Student: The target is the small ribosomal subunit protein bS6 from Chloroflexota: MRHYELTYIIASDVDEEAFNKALAQVQQWVEELGGRITETHRWGRRKLAYQIREYTEGHYVTQQLELPPQATKALERNLRLYVPIIRYLLVRADE

The starting binder is a nanobody: DVQLVESGGGLVQPGGSLRLSCAASESNFSEEIWAWYRQGPGEQRELVAVITARGNIKYADSVKGRFTISRDNAKNMVYLLMSNLRPEDTAVYYCNRWELPPWGQGTQVTVSS

The two are predicted to dock like this:
């Protein structure tokens, strides 16, 4: 089990229900892969440095998570294919 | 608003080293994710290195082992130490918060014999 820091940007045109569903989906993937989310920080809606698809803004979320290192590729694949998440950054946290 | 001033670029021979600096006027500097990007001639801007608020670091594969990102929260500075430089590292280098505006002027790095 290793610690990771995951930041992702959720499309700006989601409503509150869809936003919460995206958070729940990420939690579900982490748990299915044998991990857990230990902290969540919602940074709110922010302007983007450049347009991503049709979006010029997005909702930023940063989460601390524990995950088996062999599961990181599967998590990244899930994030990459999930339409409401328009960008992600997964960084290993050293302890 | 955030103001970003990149410096430290220049002309260097292959195998050489440069240290880039980024001065940021940001009251929330210590809480931000900082990154270096580069844009080569006729290319799209690409992420080179990132350092999170907790100090966790990720590099692009093309620079891993050669570049080192660091930050100094007391001085609101981000650095990129570039070693063993290659001609393909030639680009304008930008520092920024990860995916957030604005962009600075950048600093030119040219690696040529």
């Amino acid at each position: 089990m290793r610690h990771y820091e995951l930041t992702y940007i959720i499309a700006s045109d989601v409503d509150e229900e869809a936003f919460n569903k995206a958070l729940a989906q990420v939690q579900q993937w982490v748990e299915e892969l044998g991990g857990r989310i230990t902290e969540t920080h919602r940074w709110g809606r922010r302007k983007l440095a450049y347009q991503i698809r049709e979006y010029t803004e997005g909702h930023y979320v940063t989460q601390q998570l524990e995950l088996p290192p062999q599961a990181t590729k599967a998590l990244e694949r899930n994030l990459r294919l999930y339409v409401p998440i328009i960008r992600y950054l997964l960084v290993r946290a050293d302890e | 608003d955030v103001q970003l001033v990149e410096s430290g670029g220049g002309l260097v021979q292959p195998g050489g080293s440069l240290r880039l600096s980024c001065a940021a006027s940001e009251s929330n500097f210590s809480e931000e994710i900082w990154a270096w990007y580069r844009q080569g001639p006729g290319e799209q801007r690409e992420l080179v290195a990132v350092i999170t608020a907790r100090g966790n670091i990720k590099y692009a594969d093309s620079v891993k082992g050669r570049f080192t990102i660091s930050r100094d929260n007391a001085k609101n500075m981000v650095y990129l130490l570039m070693s063993n430089l290659r001609p393909e590292d030639t680009a304008v280098y930008y520092c920024n918060r990860w995916e957030l505006p604005p962009w600075g002027q950048g600093t030119q790095v040219t690696v040529s014999s």

With each chain numbered sequentially, rather than by an antibody scheme, how does this design sit?

Tutor: It lies across the target's strands and an adjoining loop. In CDR2, Thr52 and Asn56 hydrogen-bond to target Glu5, while Arg54 pairs with target Glu39. In CDR3, Trp98 rests on target Thr7, Ile9 and Leu89, and residues 99 to 101 follow the target's Arg46 to Tyr50 stretch, joined by framework Trp103. All structures and binding effects here are computed, and none has been tested experimentally. We compare each mutant with the reference, the best design so far.

Student: What does Lys58→Tyr do in CDR2?

Tutor: Predicted binding is weaker. Lys58 forms a salt bridge with target Glu76, hydrogen-bonds to the backbone of target Leu90 and touches Val91. Tyrosine trades these for packing on target Leu89, which probably does not repay the polar losses. The starting design stays the reference.

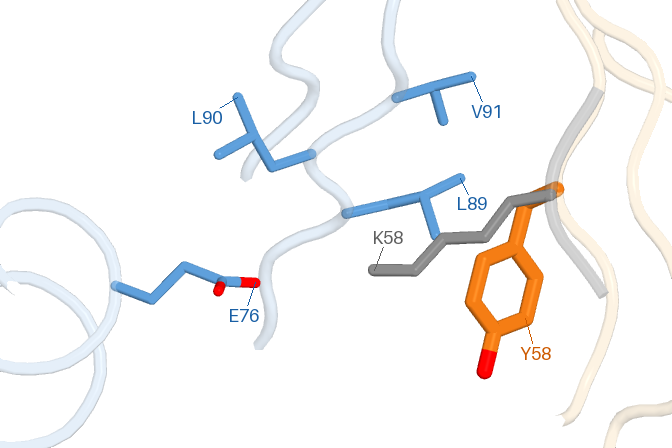
Lys58→Tyr beside target Glu76, Leu89, Leu90 and Val91, with the old side chain gray, the new one orange and target residues blue. Only one of the repeated predictions is pictured each time, with dashes for its possible hydrogen bonds; the text follows the consensus of the predictions, so the two can differ.

Student: And Lys58→Tyr/Pro101→Met?

Tutor: This pair gives stronger predicted binding and becomes the reference. Tyr58 now lies on target Val91. In CDR3, Pro101 only packs against target Lys47, Leu48 and Ala49, whereas Met101 keeps the Ala49 contact and makes a backbone-to-backbone hydrogen bond with Lys47. Since Tyr58 alone is unfavorable, the change at 101 makes the difference, plausibly because it supplies the backbone NH that proline lacks. As in the previous mutant, binder Glu32 gains a salt bridge with target Arg46, and binder Arg97 comes near that same positive charge.

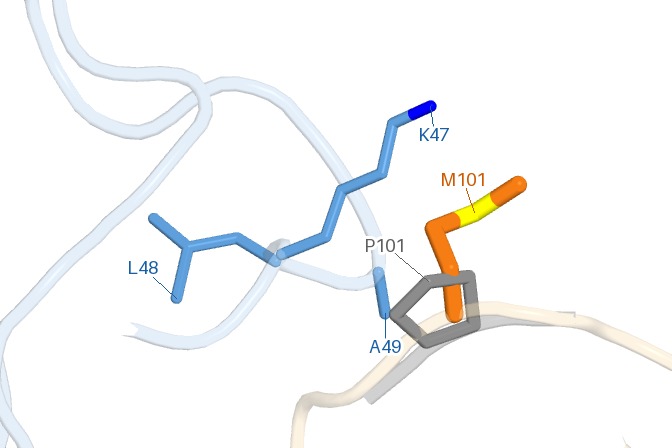
Pro101→Met beside target Lys47, Leu48 and Ala49.

Student: How about Asn96→Gly/Leu100→Ser in CDR3?

Tutor: Predicted binding is about the same, so neither is kept. Asn96 only grazes target Ala49, and glycine has no lasting contact. Leu100 packs against target Arg46 and Tyr60, while serine instead hydrogen-bonds to the backbone of target Lys47. That bond may offset the lost packing.

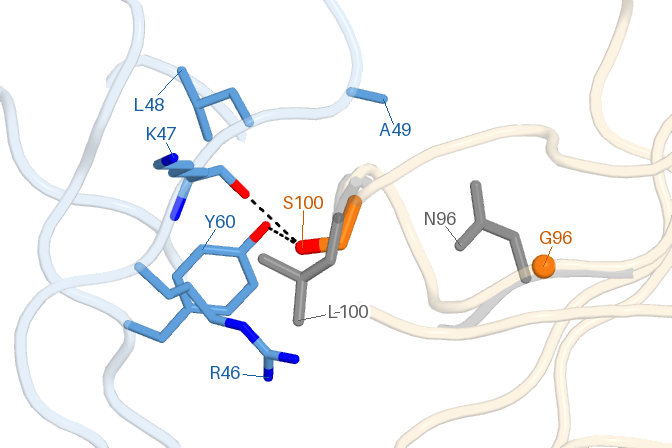
Asn96→Gly/Leu100→Ser near target Arg46, Lys47, Ala49 and Tyr60.

Student: What happens with Tyr58→Trp/Leu100→Phe?

Tutor: There is no real change in predicted binding, and the reference stands. Trp58 covers target Leu89 as well as Val91. Phe100 stays on target Arg46 but exchanges Tyr60 for Lys47. Both larger rings seem to fit without a net benefit.

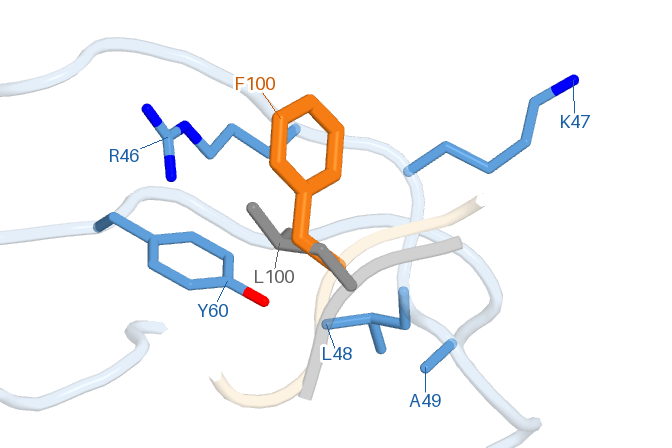
Leu100→Phe near target Arg46, Lys47 and Tyr60.

Student: What about Asn56→Glu in CDR2?

Tutor: Predicted binding is far weaker. Asn56 hydrogen-bonds to target Glu5 and the backbone of target Asp94, and rests against Ala93. The mutant has no reliable pose, so its contacts are unknown. Glutamate cannot donate hydrogen bonds as the amide does, and it would probably be repelled by those acidic neighbors.

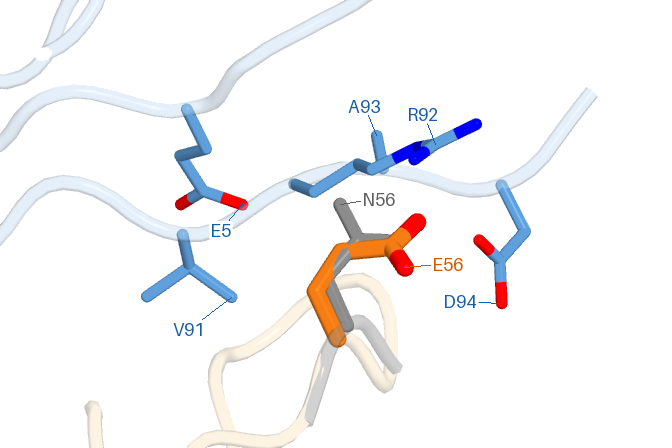
Asn56→Glu near target Glu5, Ala93 and Asp94.

Student: How does Thr52→Asn/Leu100→Asp fare?

Tutor: It is predicted to bind much more weakly, and no dependable complex emerges. In the reference, Thr52 packs against and hydrogen-bonds to target Glu5, while Leu100 covers target Arg46 and Tyr60. Aspartate might look a natural partner for that arginine, but with both ends of the interface altered, this mutant cannot show which substitution is responsible.

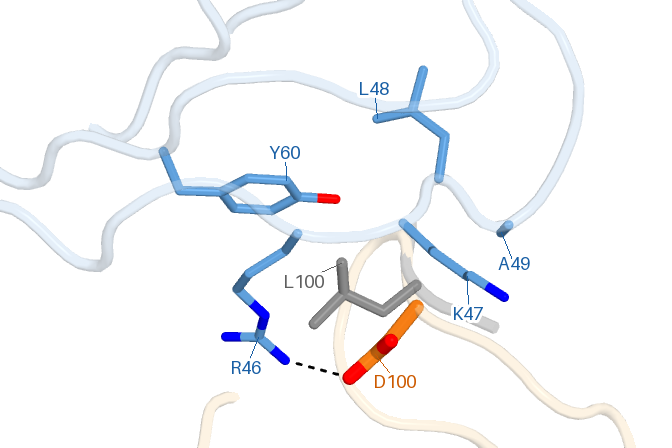
Leu100→Asp near target Arg46, Lys47 and Tyr60.

Student: And Asn56→Asp/Arg97→Thr?

Tutor: Predicted binding falls sharply, leaving the pose uncertain. Threonine removes the positive charge that CDR3 Arg97 holds near target Arg46, which in principle should help. Aspartate, however, replaces the amide bonded to target Glu5 with an acid. The glutamate result makes position 56 the likelier cause, though this pair does not isolate it.

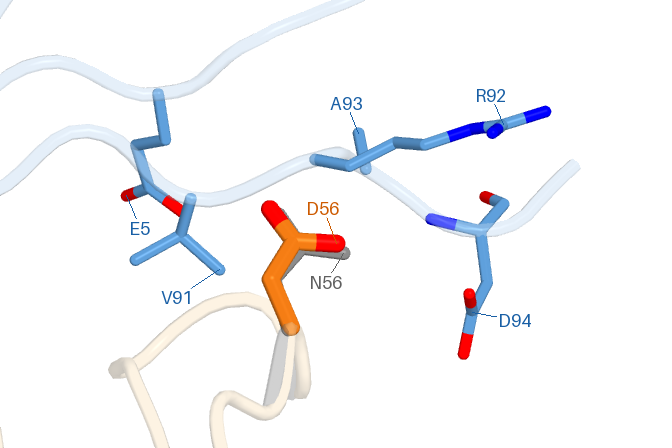
Asn56→Asp, with the mutant laid onto the earlier design's pose, near target Glu5, Ala93 and Asp94.

Student: What comes of Glu99→Tyr/Met101→Lys in CDR3?

Tutor: The prediction is far weaker binding. In the reference, Glu99 hydrogen-bonds to target Tyr50 and forms a salt bridge with target Arg87. Tyr99 keeps the backbone bond to target Ala49 and packs on Ile9, Tyr50 and Arg87, but loses the Tyr50 hydrogen bond and offers Arg87 only a neutral one. Lys101 touches target Ala49 without the backbone bond to Lys47. Both substitutions also make the loop more positive beside a basic patch, so either could contribute.

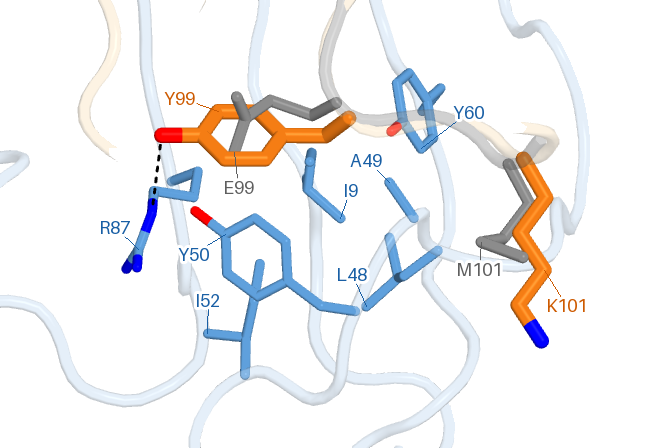
Glu99→Tyr/Met101→Lys near target Ile9, Ala49, Tyr50 and Arg87.

Student: What does Asn56→Tyr do?

Tutor: It weakens predicted binding. The ring packs on target Glu5 and Ala93, but asparagine's hydrogen bonds to Glu5 and the Asp94 backbone are gone. Packing alone appears to be a poor replacement here.

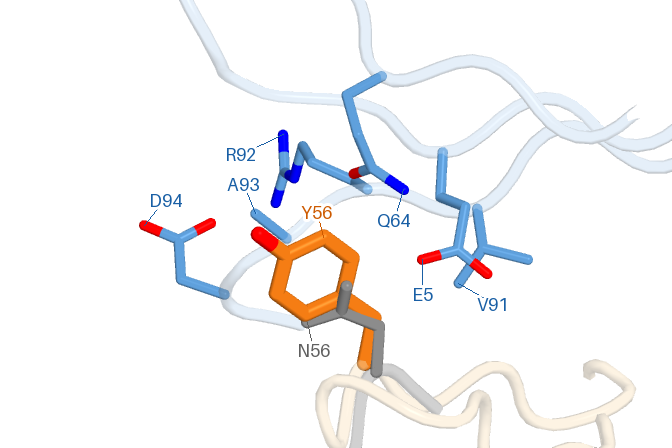
Asn56→Tyr beside target Glu5, Ala93 and Asp94.

Student: And Asn56→Lys?

Tutor: Predicted binding is much weaker, with no trustworthy placement on the target. A positive charge might seem suited to target Glu5 and Asp94, so charge repulsion cannot explain everything at this position. More likely, the site favors the short amide's particular reach and hydrogen-bond geometry.

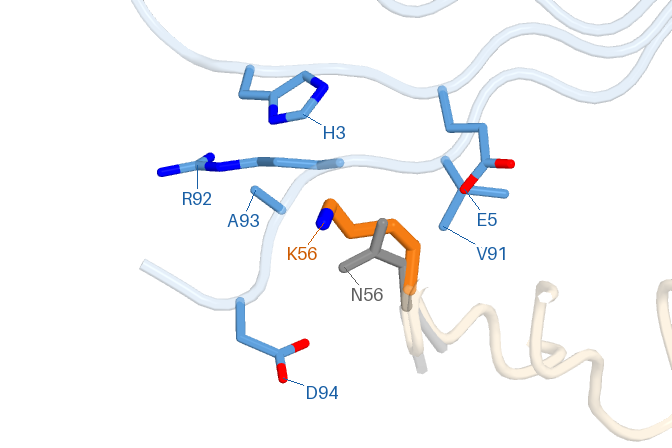
Asn56→Lys near target Glu5, Ala93 and Asp94.

Student: How about Trp98→Tyr/Met101→Tyr?

Tutor: Predicted binding strengthens, and both are carried into a new reference. Tyr98 keeps tryptophan's packing on target Thr7 and Leu89 and its backbone hydrogen bond to target Tyr60, while giving up packing on Ile9, Tyr60 and Tyr88. Tyr101 retains the backbone bond to target Lys47 and packs on that residue instead of Ala49. A ring along lysine's aliphatic chain could be favorable, but neither substitution can be credited separately.

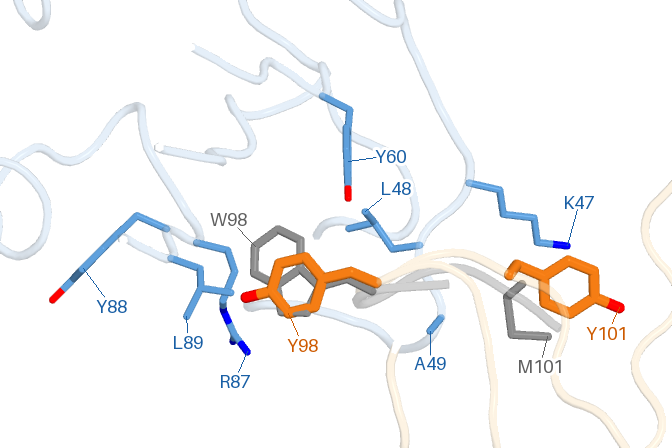
Trp98→Tyr/Met101→Tyr near target Lys47, Ala49, Tyr60 and Leu89.

Student: What does Tyr58→Trp do by itself?

Tutor: It leaves predicted binding essentially unchanged, so Tyr58 stays. In this reference the tyrosine lies on target Leu89, and tryptophan extends to Val91 too. This hydrophobic patch appears to accept either ring without rewarding the larger one.

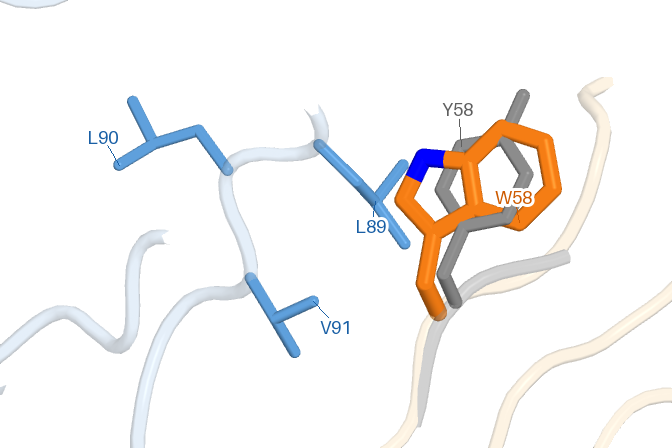
Tyr58→Trp beside target Leu89 and Val91.

Student: And Leu100→Lys?

Tutor: Binding is predicted to be weaker. Lysine packs on target Arg46 and Tyr60 as leucine does, but brings a positive charge next to the arginine, and binder Glu32 loses its salt bridge there. Binder Arg97 is no longer close to Arg46, which evidently does not compensate. As mutants with serine or phenylalanine here hold level, charge is the probable problem.

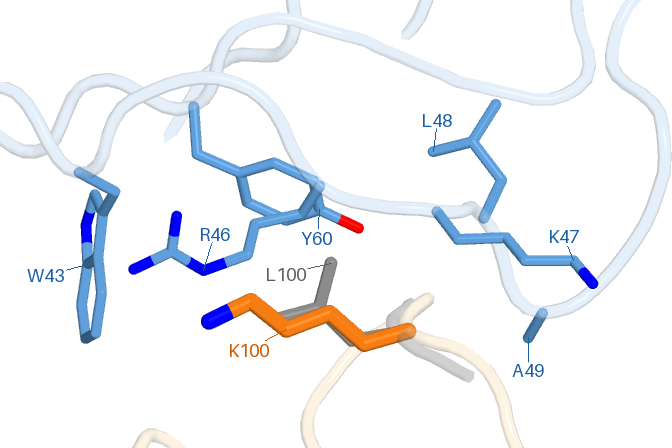
Leu100→Lys beside target Arg46 and Tyr60.

Student: What about Glu32→Gln/Ile33→Gly in CDR1?

Tutor: Far weaker predicted binding results, and the complex cannot be modeled with confidence. Glutamine lacks the charge with which Glu32 pairs with target Arg46. Ile33 only brushes target Thr7, Tyr60 and Thr62, but glycine could leave a gap or loosen the loop. Their shares of the loss cannot be separated.

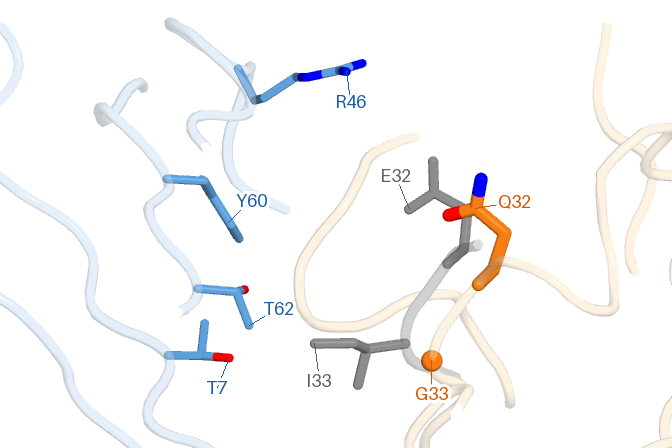
Glu32→Gln/Ile33→Gly near target Thr7, Arg46, Tyr60 and Thr62.

Student: How does Thr52→Asn do alone?

Tutor: Predicted binding weakens. Asparagine still packs against and hydrogen-bonds to target Glu5, as threonine does, but the nearby binder Asn56 loses its own bond to Glu5. Threonine may be compact enough to let both share that carboxylate. The loss is smaller than with Thr52→Asn/Leu100→Asp, which suggests the aspartate adds harm, although the references differ.

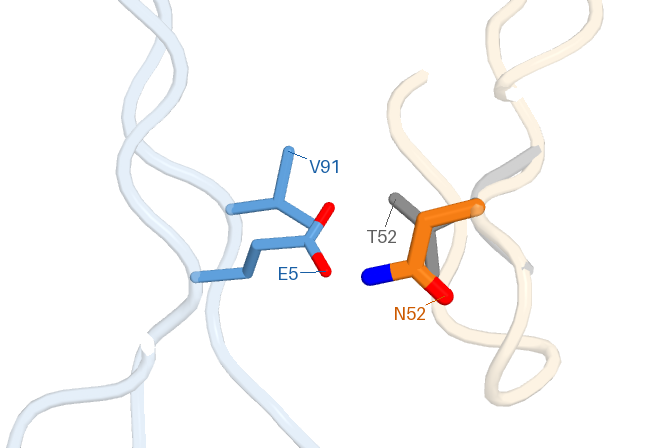
Thr52→Asn beside target Glu5 and Val91.

Student: What happens with Ile57→Pro in CDR2?

Tutor: Predicted binding is stronger, and this mutant becomes the reference. Both isoleucine and proline make only glancing contact with target Val91, so the contacts do not explain the gain. Proline might steady the backbone between binder Asn56 and Tyr58, but that is conjecture.

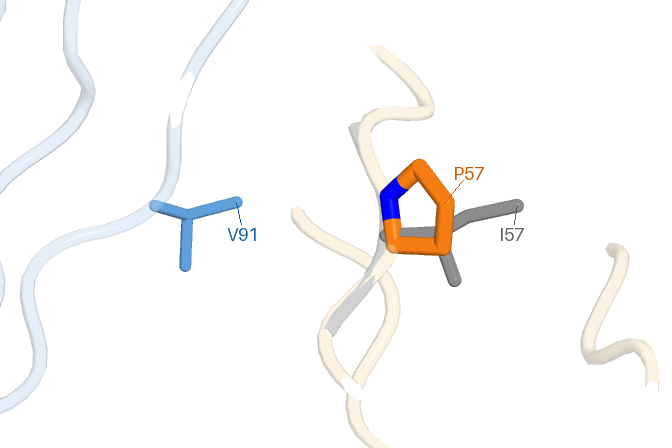
Ile57→Pro near target Val91.

Student: And Thr52→His/Tyr58→Asp?

Tutor: This pair is predicted to bind far more weakly and has no well-defined pose. In the reference, Thr52 hydrogen-bonds to target Glu5 and touches Val91, while Tyr58 covers target Leu89 and Val91. Histidine may crowd the first site, and aspartate would put a charge against the hydrophobic second one. Either or both could be responsible.

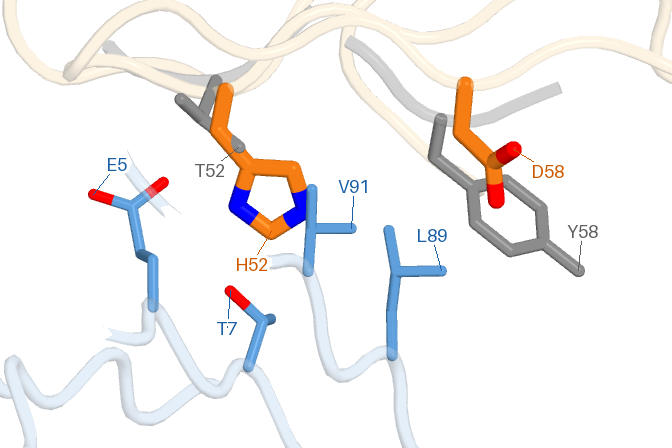
Thr52→His/Tyr58→Asp near target Glu5, Leu89 and Val91.

Student: Which design comes out best overall?

Tutor: The one carrying Ile57→Pro/Lys58→Tyr/Trp98→Tyr/Pro101→Tyr relative to the start. Its predicted binding is far stronger than the starting design's, and its interface is modeled with confidence.

Its sequence is: DVQLVESGGGLVQPGGSLRLSCAASESNFSEEIWAWYRQGPGEQRELVAVITARGNPYYADSVKGRFTISRDNAKNMVYLLMSNLRPEDTAVYYCNRYELYPWGQGTQVTVSS

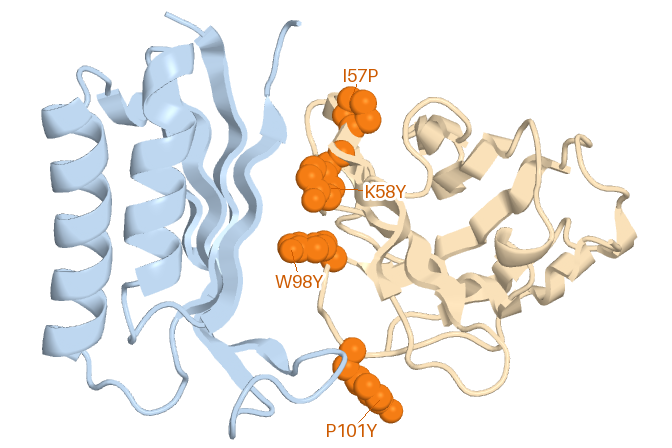
The whole final complex, with the target pale blue, the binder pale orange and side chains that differ from the start as orange spheres.

Student: So what does this target want from a binder?

Tutor: In CDR2, the predictions favor compact hydrogen-bond donors around target Glu5, namely Thr52 and especially Asn56, where every replacement tried accompanies a loss. They favor proline at 57 and, in the improved designs, tyrosine or tryptophan at 58 over target Leu89 and Val91. Binder Val50 on target Leu89, Arg54 paired with target Glu39, and Trp103 against target Ala49 also contribute contacts, though none is varied here.

In CDR3, they favor an aromatic residue at 98 over target Thr7 and Leu89, and a residue at 101 whose backbone can bond to target Lys47, with tyrosines at both in the best design. Position 100 tolerates several uncharged side chains. Binder Glu32 and Glu99 complement target Arg46 and Arg87 and look worth keeping, as does Ile33, although the evidence comes from paired substitutions.

The predictions argue against charge or bulk at 56, larger side chains at 52, an acid at 58, and charged residues at 100, with the clearest evidence there against a positive charge beside target Arg46.